Designing a minibinder against a Pseudomonas toxin

The target is the toxin component of a Pseudomonas toxin-antitoxin system, or possibly one domain of it. The binding site combines a largely hydrophobic stretch of strands, a helix bearing alanines and arginines, and the loops around them.

Target sequence: MQLPELTQRAQAGEVRELNLLSIEGGFYVLEVLTQNGRTRLTGRDGHFYRLGSAAQARRLLADLPALPCFLIQHSAYDEMVGMAPRSAEPLKIPLNYRNAS

Our starting minibinder, 83 residues long: PSRRERRRRERLLRSLERSVQQVVDRQLRRNGREFQRELRDLLRDPGRASVELARRVAEKYFGKENRIAIRLVLDLVDIFLDQ

Modelled complex:
Amino acid sequence: MQLPELTQRAQAGEVRELNLLSIEGGFYVLEVLTQNGRTRLTGRDGHFYRLGSAAQARRLLADLPALPCFLIQHSAYDEMVGMAPRSAEPLKIPLNYRNAS
Amino acid sequence: PSRRERRRRERLLRSLERSVQQVVDRQLRRNGREFQRELRDLLRDPGRASVELARRVAEKYFGKENRIAIRLVLDLVDIFLDQ
């Protein structure tokens, strides 16, 4: 899903939740939860849209309607098979991308 | 700063503290209250509030090796400063 479609579907009330997922290399990707399931924001080249920071993500999302949005972080232990994690759940931290300027 | 701006900043600080508490609960075994106090004091002062100073505070408490916790805290601080 590219940003124009995300914007249109968010305005139509079809987007339930946005999640900023931590990936390798110190980047984030944006997961979009719709009525039909989960998808990811992609660029024009079809690759996942990579975000270097939560602030960059907020700027990218600034024109969208207010939606539930979260920073999601798994620890290296939580992602490794066979490791005993300190917690079974990822960190899910609310993110407000709307500014009241 | 106006009364409205001070109230808004305090609301944002409380929101930041709640989010940072989730990182503290998972990643910092001791001194979590001291870390939150020092971070709050830094961020309450607009003249001192910066990602670089917040990094130094986070490194002091989490240790430089805990890059995941430090990154999360600094992302939250960056959001606060951007608002």
């Amino acid at each position: 899903m590219q940003l124009p479609e995300l914007t249109q579907r968010a305005q139509a009330g079809e987007v339930r939740e946005l999640n900023l997922l931590s990936i390798e290399g110190g980047f984030y990707v944006l997961e979009v939860l719709t009525q039909n399931g989960r998808t990811r924001l992609t660029g024009r080249d079809g690759h996942f849209y990579r975000l270097g920071s939560a602030a960059q993500a907020r700027r990218l999302l600034a024109d969208l309607p207010a939606l539930p949005c979260f920073l999601i972080q798994h620890s290296a232990y939580d992602e490794m098979v066979g490791m005993a994690p300190r917690s079974a759940e990822p960190l899910k931290i609310p993110l407000n991308y709307r500014n009241a300027s | 700063p106006s009364r409205r701006e001070r109230r808004r900043r305090e609301r944002l600080l409380r929101s930041l503290e709640r989010s940072v508490q989730q990182v503290v609960d998972r990643q910092l075994r001791r001194n979590g209250r001291e870390f939150q106090r020092e971070l709050r004091d830094l961020l309450r002062d607009p003249g001192r509030a910066s990602v670089e100073l917040a990094r130094r505070v986070a490194e002091k408490y989490f240790g430089k090796e805990n890059r995941i916790a430090i990154r999360l805290v600094l992302d939250l601080v960056d959001i606060f400063l951007d608002q």

Every structure and binding effect we discuss is inferred by computation, and none has been measured.

The binder meets the site with helices 1 and 4. At the start, its R26 rests on target L91, its I68, L72, L76 and I79 cover a surface running from target Q73 to L95, and its D82 forms a salt bridge with target R58. Each mutant is built on, and compared with, the current lead, meaning the best design so far.

1. Is R26L worth making? Probably not; binding is predicted to fall. The binder's arginine, on helix 1, hydrogen-bonds to the backbone of target E89 and lies against L91. Leucine cannot make that bond, which may explain the loss, but the mutant has no reliable modelled pose to check.

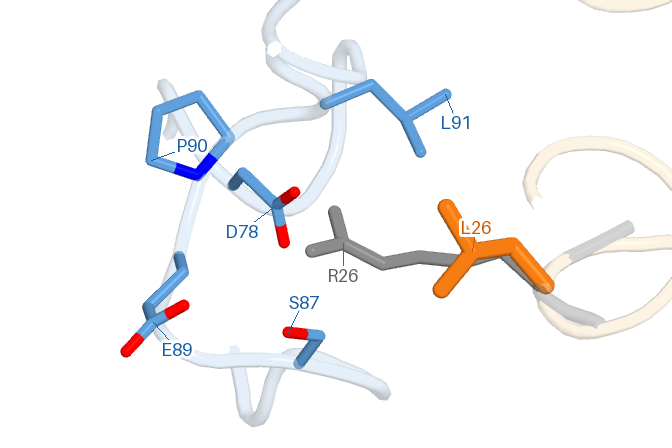
R26L is overlaid on the earlier design's pose, with the old side chain gray, the new one orange, and target residues including E89, P90 and L91 blue. These views use one predicted model apiece and draw its polar contacts as dashes; the text goes by what most predictions agree on, which may be fewer bonds.

2. Does R29E+I79K impair binding? Yes, weaker binding is expected. Binder R29 sits in a loop without lasting target contact, whereas I79, on helix 4, nestles against target A54, R58 and L95. Lysine would bring positive charge to a greasy patch beside an arginine. That is a plausible cause, though the pose is uncertain and the swaps come together.

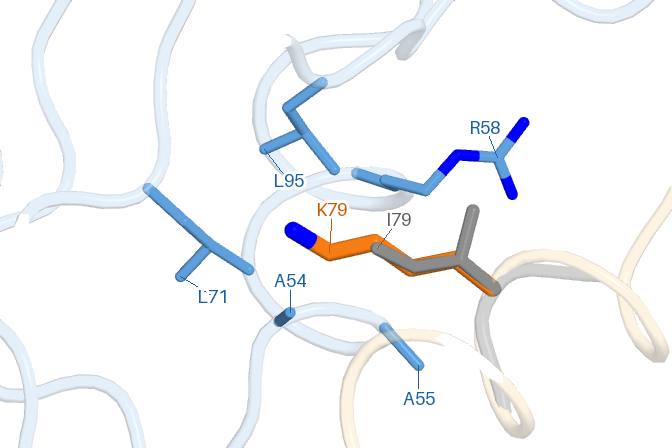
I79K is overlaid on the earlier pose beside target A54, R58 and L95.

3. Should we prioritize Q27Y+D78E? Yes; predicted binding rises sharply. Binder Q27, on helix 1, has no steady partner, while tyrosine reaches target D78, packing and hydrogen-bonding there. The binder's own D78, on helix 4, only grazes target A55, and the longer glutamate settles against it. Binder R26 also gains target P85, and binder I68 gains target Y77 and V81. Extra reach may help at either position, and both swaps enter the current lead.

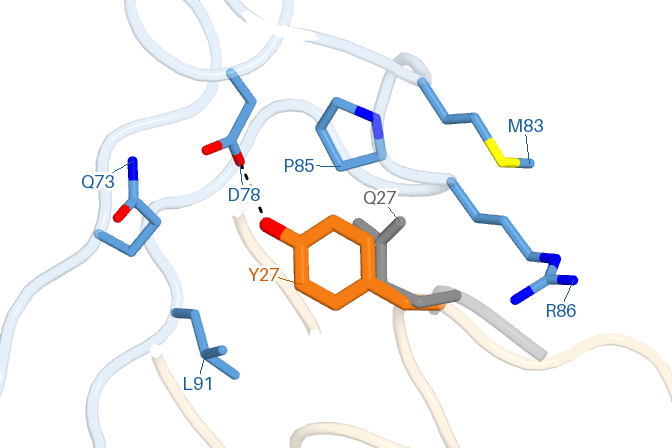
Q27Y is shown with target Q73, D78, P85 and L91.

4. Is I79R worth a try? Probably not; a large fall in binding is predicted. Isoleucine touches target A54 and L95, but arginine keeps only L95, and binder I68 loses target V81. This lone swap suggests that the patch prefers a compact hydrophobic side chain to a long, charged one.

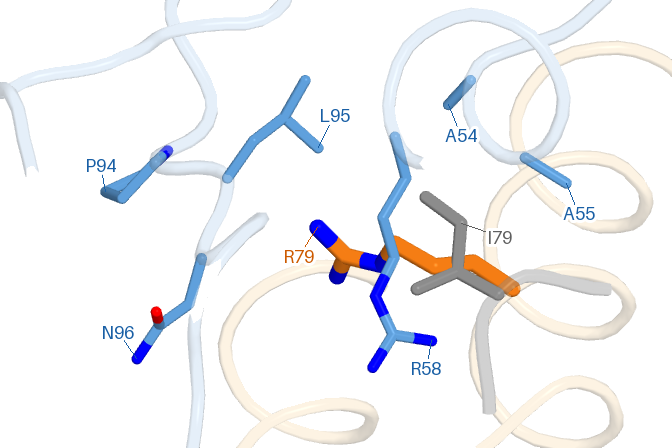
I79R is shown with target A54, R58 and L95.

5. Does D75A harm binding? No, it is predicted to improve it. The helix 4 aspartate hydrogen-bonds to target Y28 and leans on Y28 and A54; alanine merely brushes these and target L71. Elsewhere, binder S15 gains a hydrogen bond to target N96, and binder S19 and R71 bond to the target backbone at P94 and I23, respectively. The recent contacts with target P85 and Y77 go, as does the bond to target D78. Perhaps shedding a partly buried charge lets the binder settle better. We carry D75A forward.

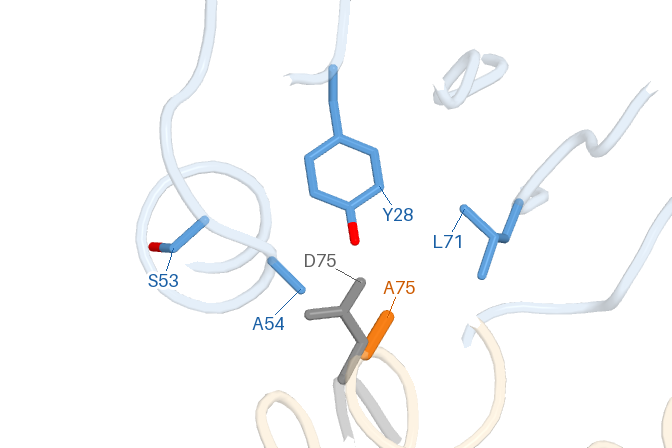
D75A is shown with target Y28, A54 and L71.

6. Does S19I+I68M deserve priority? No; modelled binding drops steeply. Binder S19, on helix 1, bonds to the backbone of target P94, and binder I68, on helix 4, rests on target Q73. Isoleucine replaces the serine hydroxyl with bulk, while methionine trades a branched side chain for a flexible one. With no dependable pose, we cannot tell which matters more.

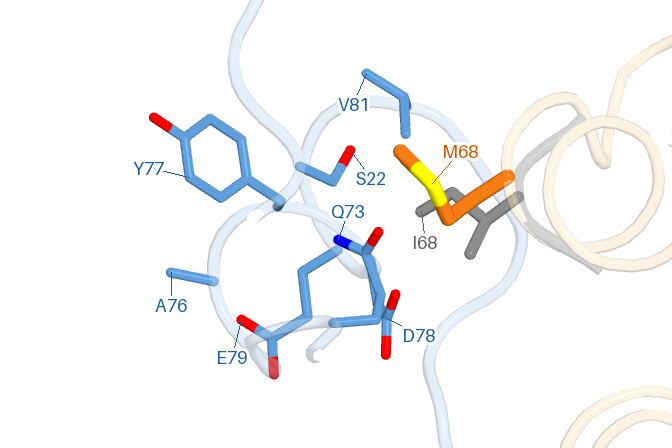
I68M is shown with target Q73, Y77 and V81.

7. Would S15E+Q22M pay off? Not for binding; little change is expected. On helix 1, glutamate at 15 still touches target N96 but loses serine's hydrogen bond. Methionine at 22 extends glutamine's contact with target I93 to L91 and P94. Binder D82 gains packing on target R59, while binder E78 loses its packing on target A54 and A55. Gains and losses may cancel, and we keep neither swap.

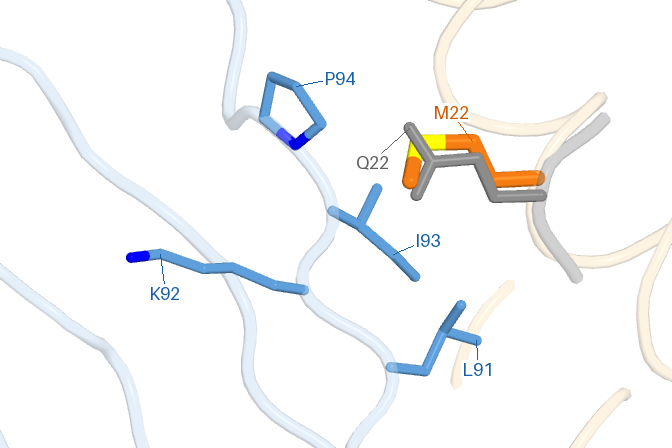
Q22M is shown with target L91, I93 and P94.

8. Does S15Q+I68K weaken binding? Yes, according to the prediction. Glutamine at 15 hardly meets target N96, where serine both packs and hydrogen-bonds. Lysine at 68 preserves the contact with target Q73. The lost bond is a reasonable suspect, although the added charge could contribute too.

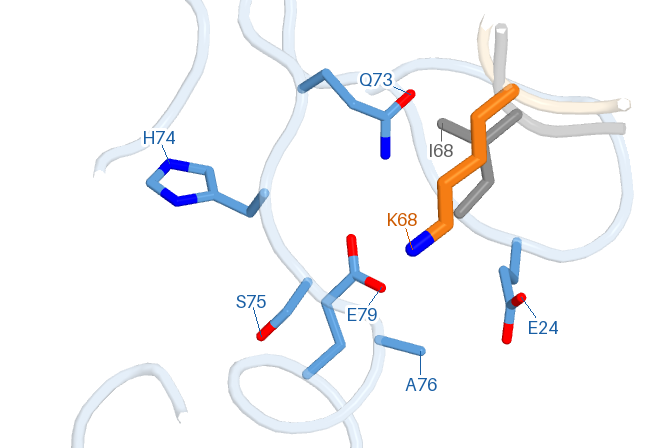
I68K is shown with target E24, Q73 and S75.

9. Should Q22R+Y27A go near the front of our queue? No; binding is computed to be much weaker. Arginine at 22 leaves target I93 to touch P94 and bond to the backbone of K92. Binder Y27 now lies against target L91, a contact alanine loses. Binder S15 and S19 lose their hydrogen bonds, and binder L72 parts from target I93. The new backbone bond apparently cannot repay these losses.

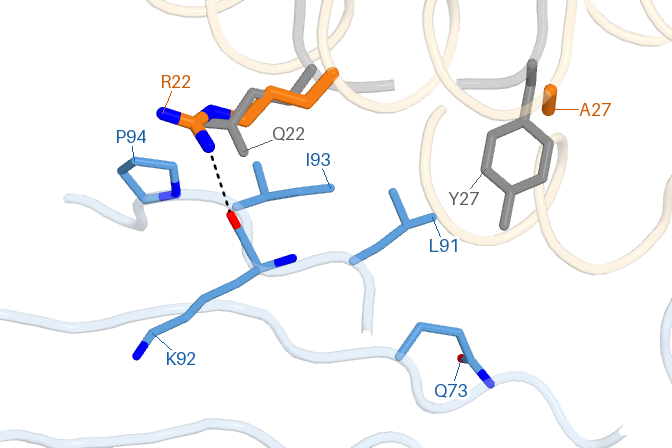
Q22R+Y27A is shown with target L91, K92, I93 and P94.

10. Is R26L+L72H worth pursuing? Probably not; we expect a large loss of binding. Leucine at 26 keeps target L91 but gives up the E89 backbone bond. On helix 4, histidine at 72 retains leucine's contacts with target L71, Q73 and I93 and adds I72 and L91. Binder I68 shifts from target Q73 to S75, and binder R71 loses its bonds to target S22 and I23. Burying a polar ring may be costly despite the added contacts, but R26L was already unfavorable alone.

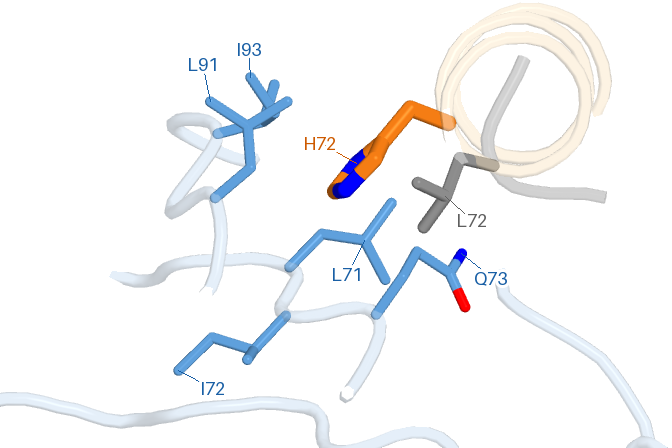
L72H is shown with target L71, Q73, L91 and I93.

11. Does L76R+I79V hurt binding? Yes, severely, in the prediction. Binder L76, on helix 4, sits against target L71 and I93, and binder I79 against target A54, R58 and L95. Arginine would put charge on hydrophobic strands, and valine would fill less space than isoleucine. Both explanations are tentative, since no trustworthy pose emerges.

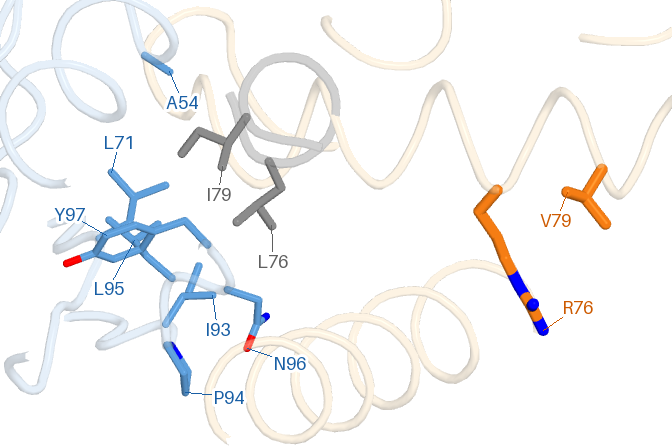
L76R+I79V is overlaid on the earlier pose beside target A54, L71, I93 and L95.

12. Should we favor L76V+D82E? No; predicted binding falls. Valine at 76 loses target L71 and only skims I93 and L95. Near the end of helix 4, binder D82 forms salt bridges with target R58 and R59, whereas glutamate bridges only to R59, still touching A55. Contacts also shift elsewhere, including loss of the bond from binder S15 to target N96. Even conservative swaps may spoil a fit that depends on length.

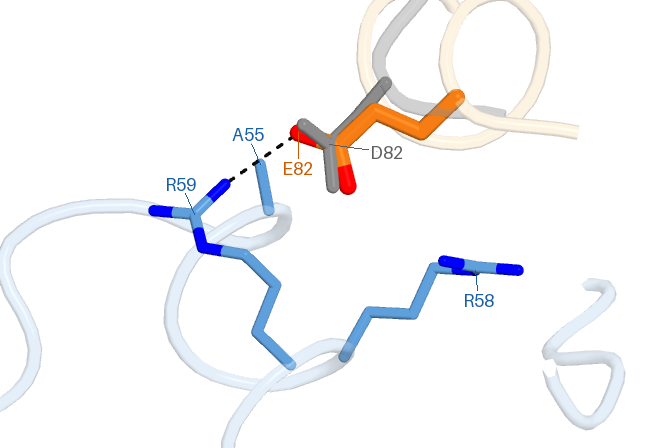
D82E is shown with target A55, R58 and R59.

13. Is R26W+D82Q worth the effort? Probably not; binding is predicted to fall a long way. Tryptophan puts a rigid ring where arginine reaches target E89 and L91, and glutamine removes the charge that pairs with target R58 and R59. Either could matter, and the mutant cannot be placed on the target with confidence.

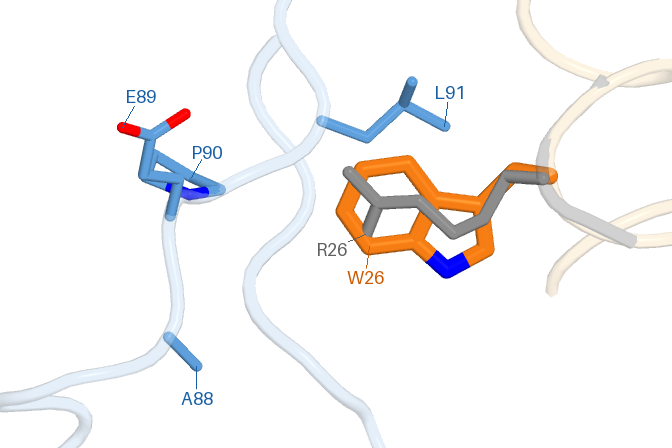
R26W is shown with target E89, P90 and L91.

14. Does Q22I+R71N impair binding? No, stronger binding is predicted. Glutamine at 22 touches only target I93, while isoleucine covers L91, I93 and P94, a suitably nonpolar surface. On helix 4, asparagine at 71 gives up arginine's bonds to target S22 and I23 and its contact with G26. Better packing may outweigh that loss, but methionine made similar contacts in mutant 7 without a net gain, so we cannot credit Q22I alone. Both swaps join the current lead.

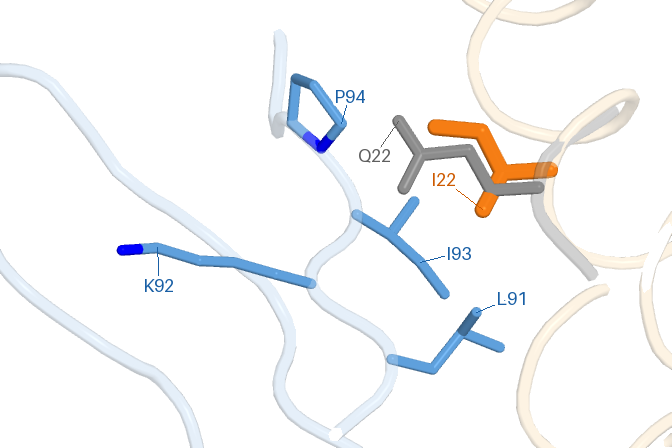
Q22I is shown with target L91, I93 and P94.

15. Should we prioritize I68M+I79R? No; computed binding is far weaker. The swaps replace the isoleucines that meet target Q73 and the patch of A54, R58 and L95. No convincing pose is available. The result agrees with I79R alone and leaves the effect of I68M unresolved.

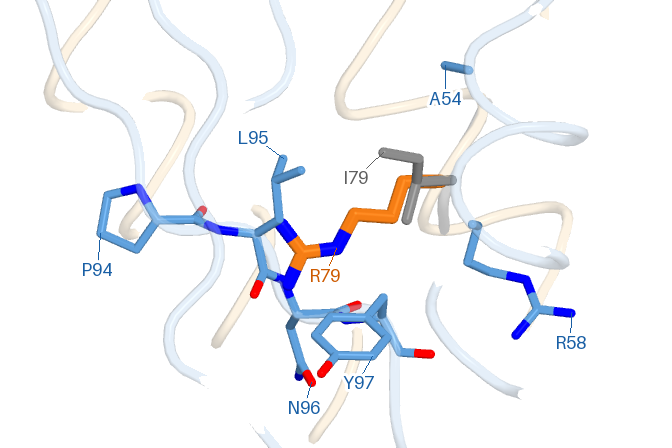
I79R is overlaid on the earlier pose beside target A54, R58 and L95.

16. Is E78M worthwhile? Probably not; binding is expected to decline. Binder E78 lies against target A54 and A55 and hydrogen-bonds to the A54 backbone. Methionine retains only A55. This position seems to want a good hydrogen-bond acceptor as well as reach.

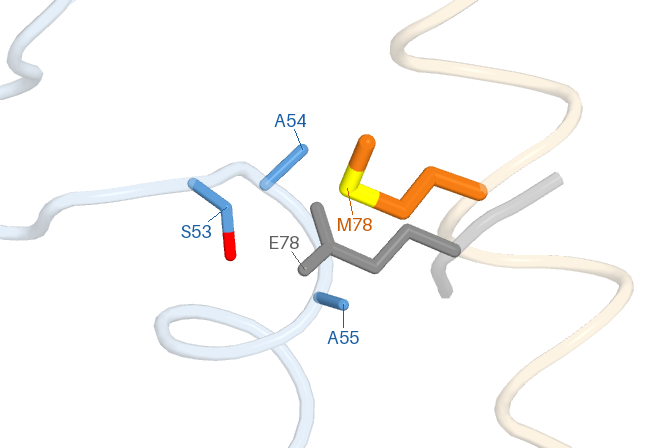
E78M is shown with target S53, A54 and A55.

17. Does S19N cost us binding? Yes, modelled binding weakens. Asparagine keeps serine's bond to the backbone of target P94 and adds contact with I93. However, packing is lost between binder S15 and target N96, binder I22 and target P94, and binder L72 and target I93. The larger side chain may be holding its neighbors away from the surface.

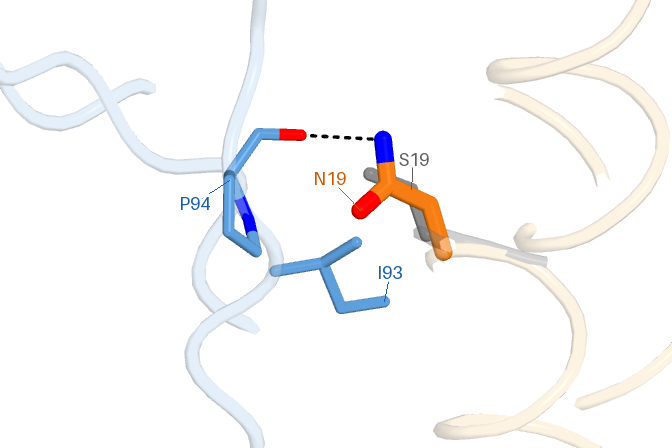
S19N is shown with target I93 and P94.

The best design overall is mutant 14, which carries Q22I+Q27Y+R71N+D75A+D78E. It is predicted to bind far better than the start, and its interface is modelled with confidence.

Its sequence: PSRRERRRRERLLRSLERSVQIVVDRYLRRNGREFQRELRDLLRDPGRASVELARRVAEKYFGKENRIAINLVLALVEIFLDQ

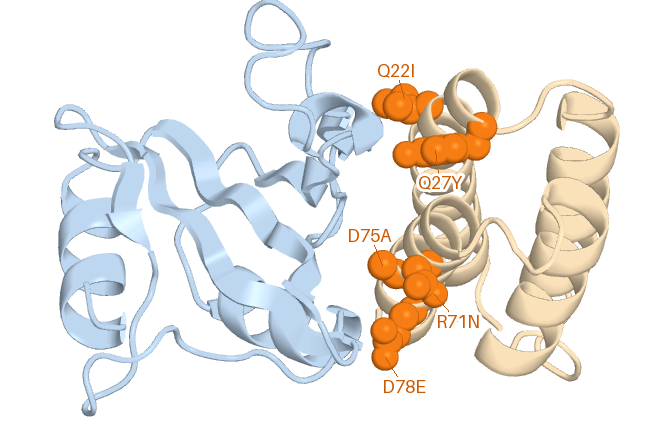
The whole final complex shows the target in pale blue and the binder in pale orange, with side chains that differ from the start as orange spheres.

So what does this target want from a binder? The predictions favor a hydrophobic center, with binder I22, L72 and L76 gathered around target I93, and binder I79 against target A54, R58 and L95. Beside it, binder I68 rests on target Q73 and binder R26 on target L91.

Around that center, they favor polar side chains of the appropriate length: small serines at binder 15 and 19 for target N96 and the P94 backbone, glutamate at binder 78 for the target A54 backbone, and aspartate at binder 82 for target R58 and R59. Alanine is preferred to aspartate at binder 75. Binder Y27 and N71 each arrive with another swap and hold no steady contact in the final model, so their own value is uncertain.

The predictions argue against positive charge at binder 79, leucine at 26, methionine at 78 and extra bulk at 19. On the less direct evidence of paired swaps, they also discourage arginine at binder 22 or 76, histidine at 72, and lengthening or neutralizing the aspartate at 82.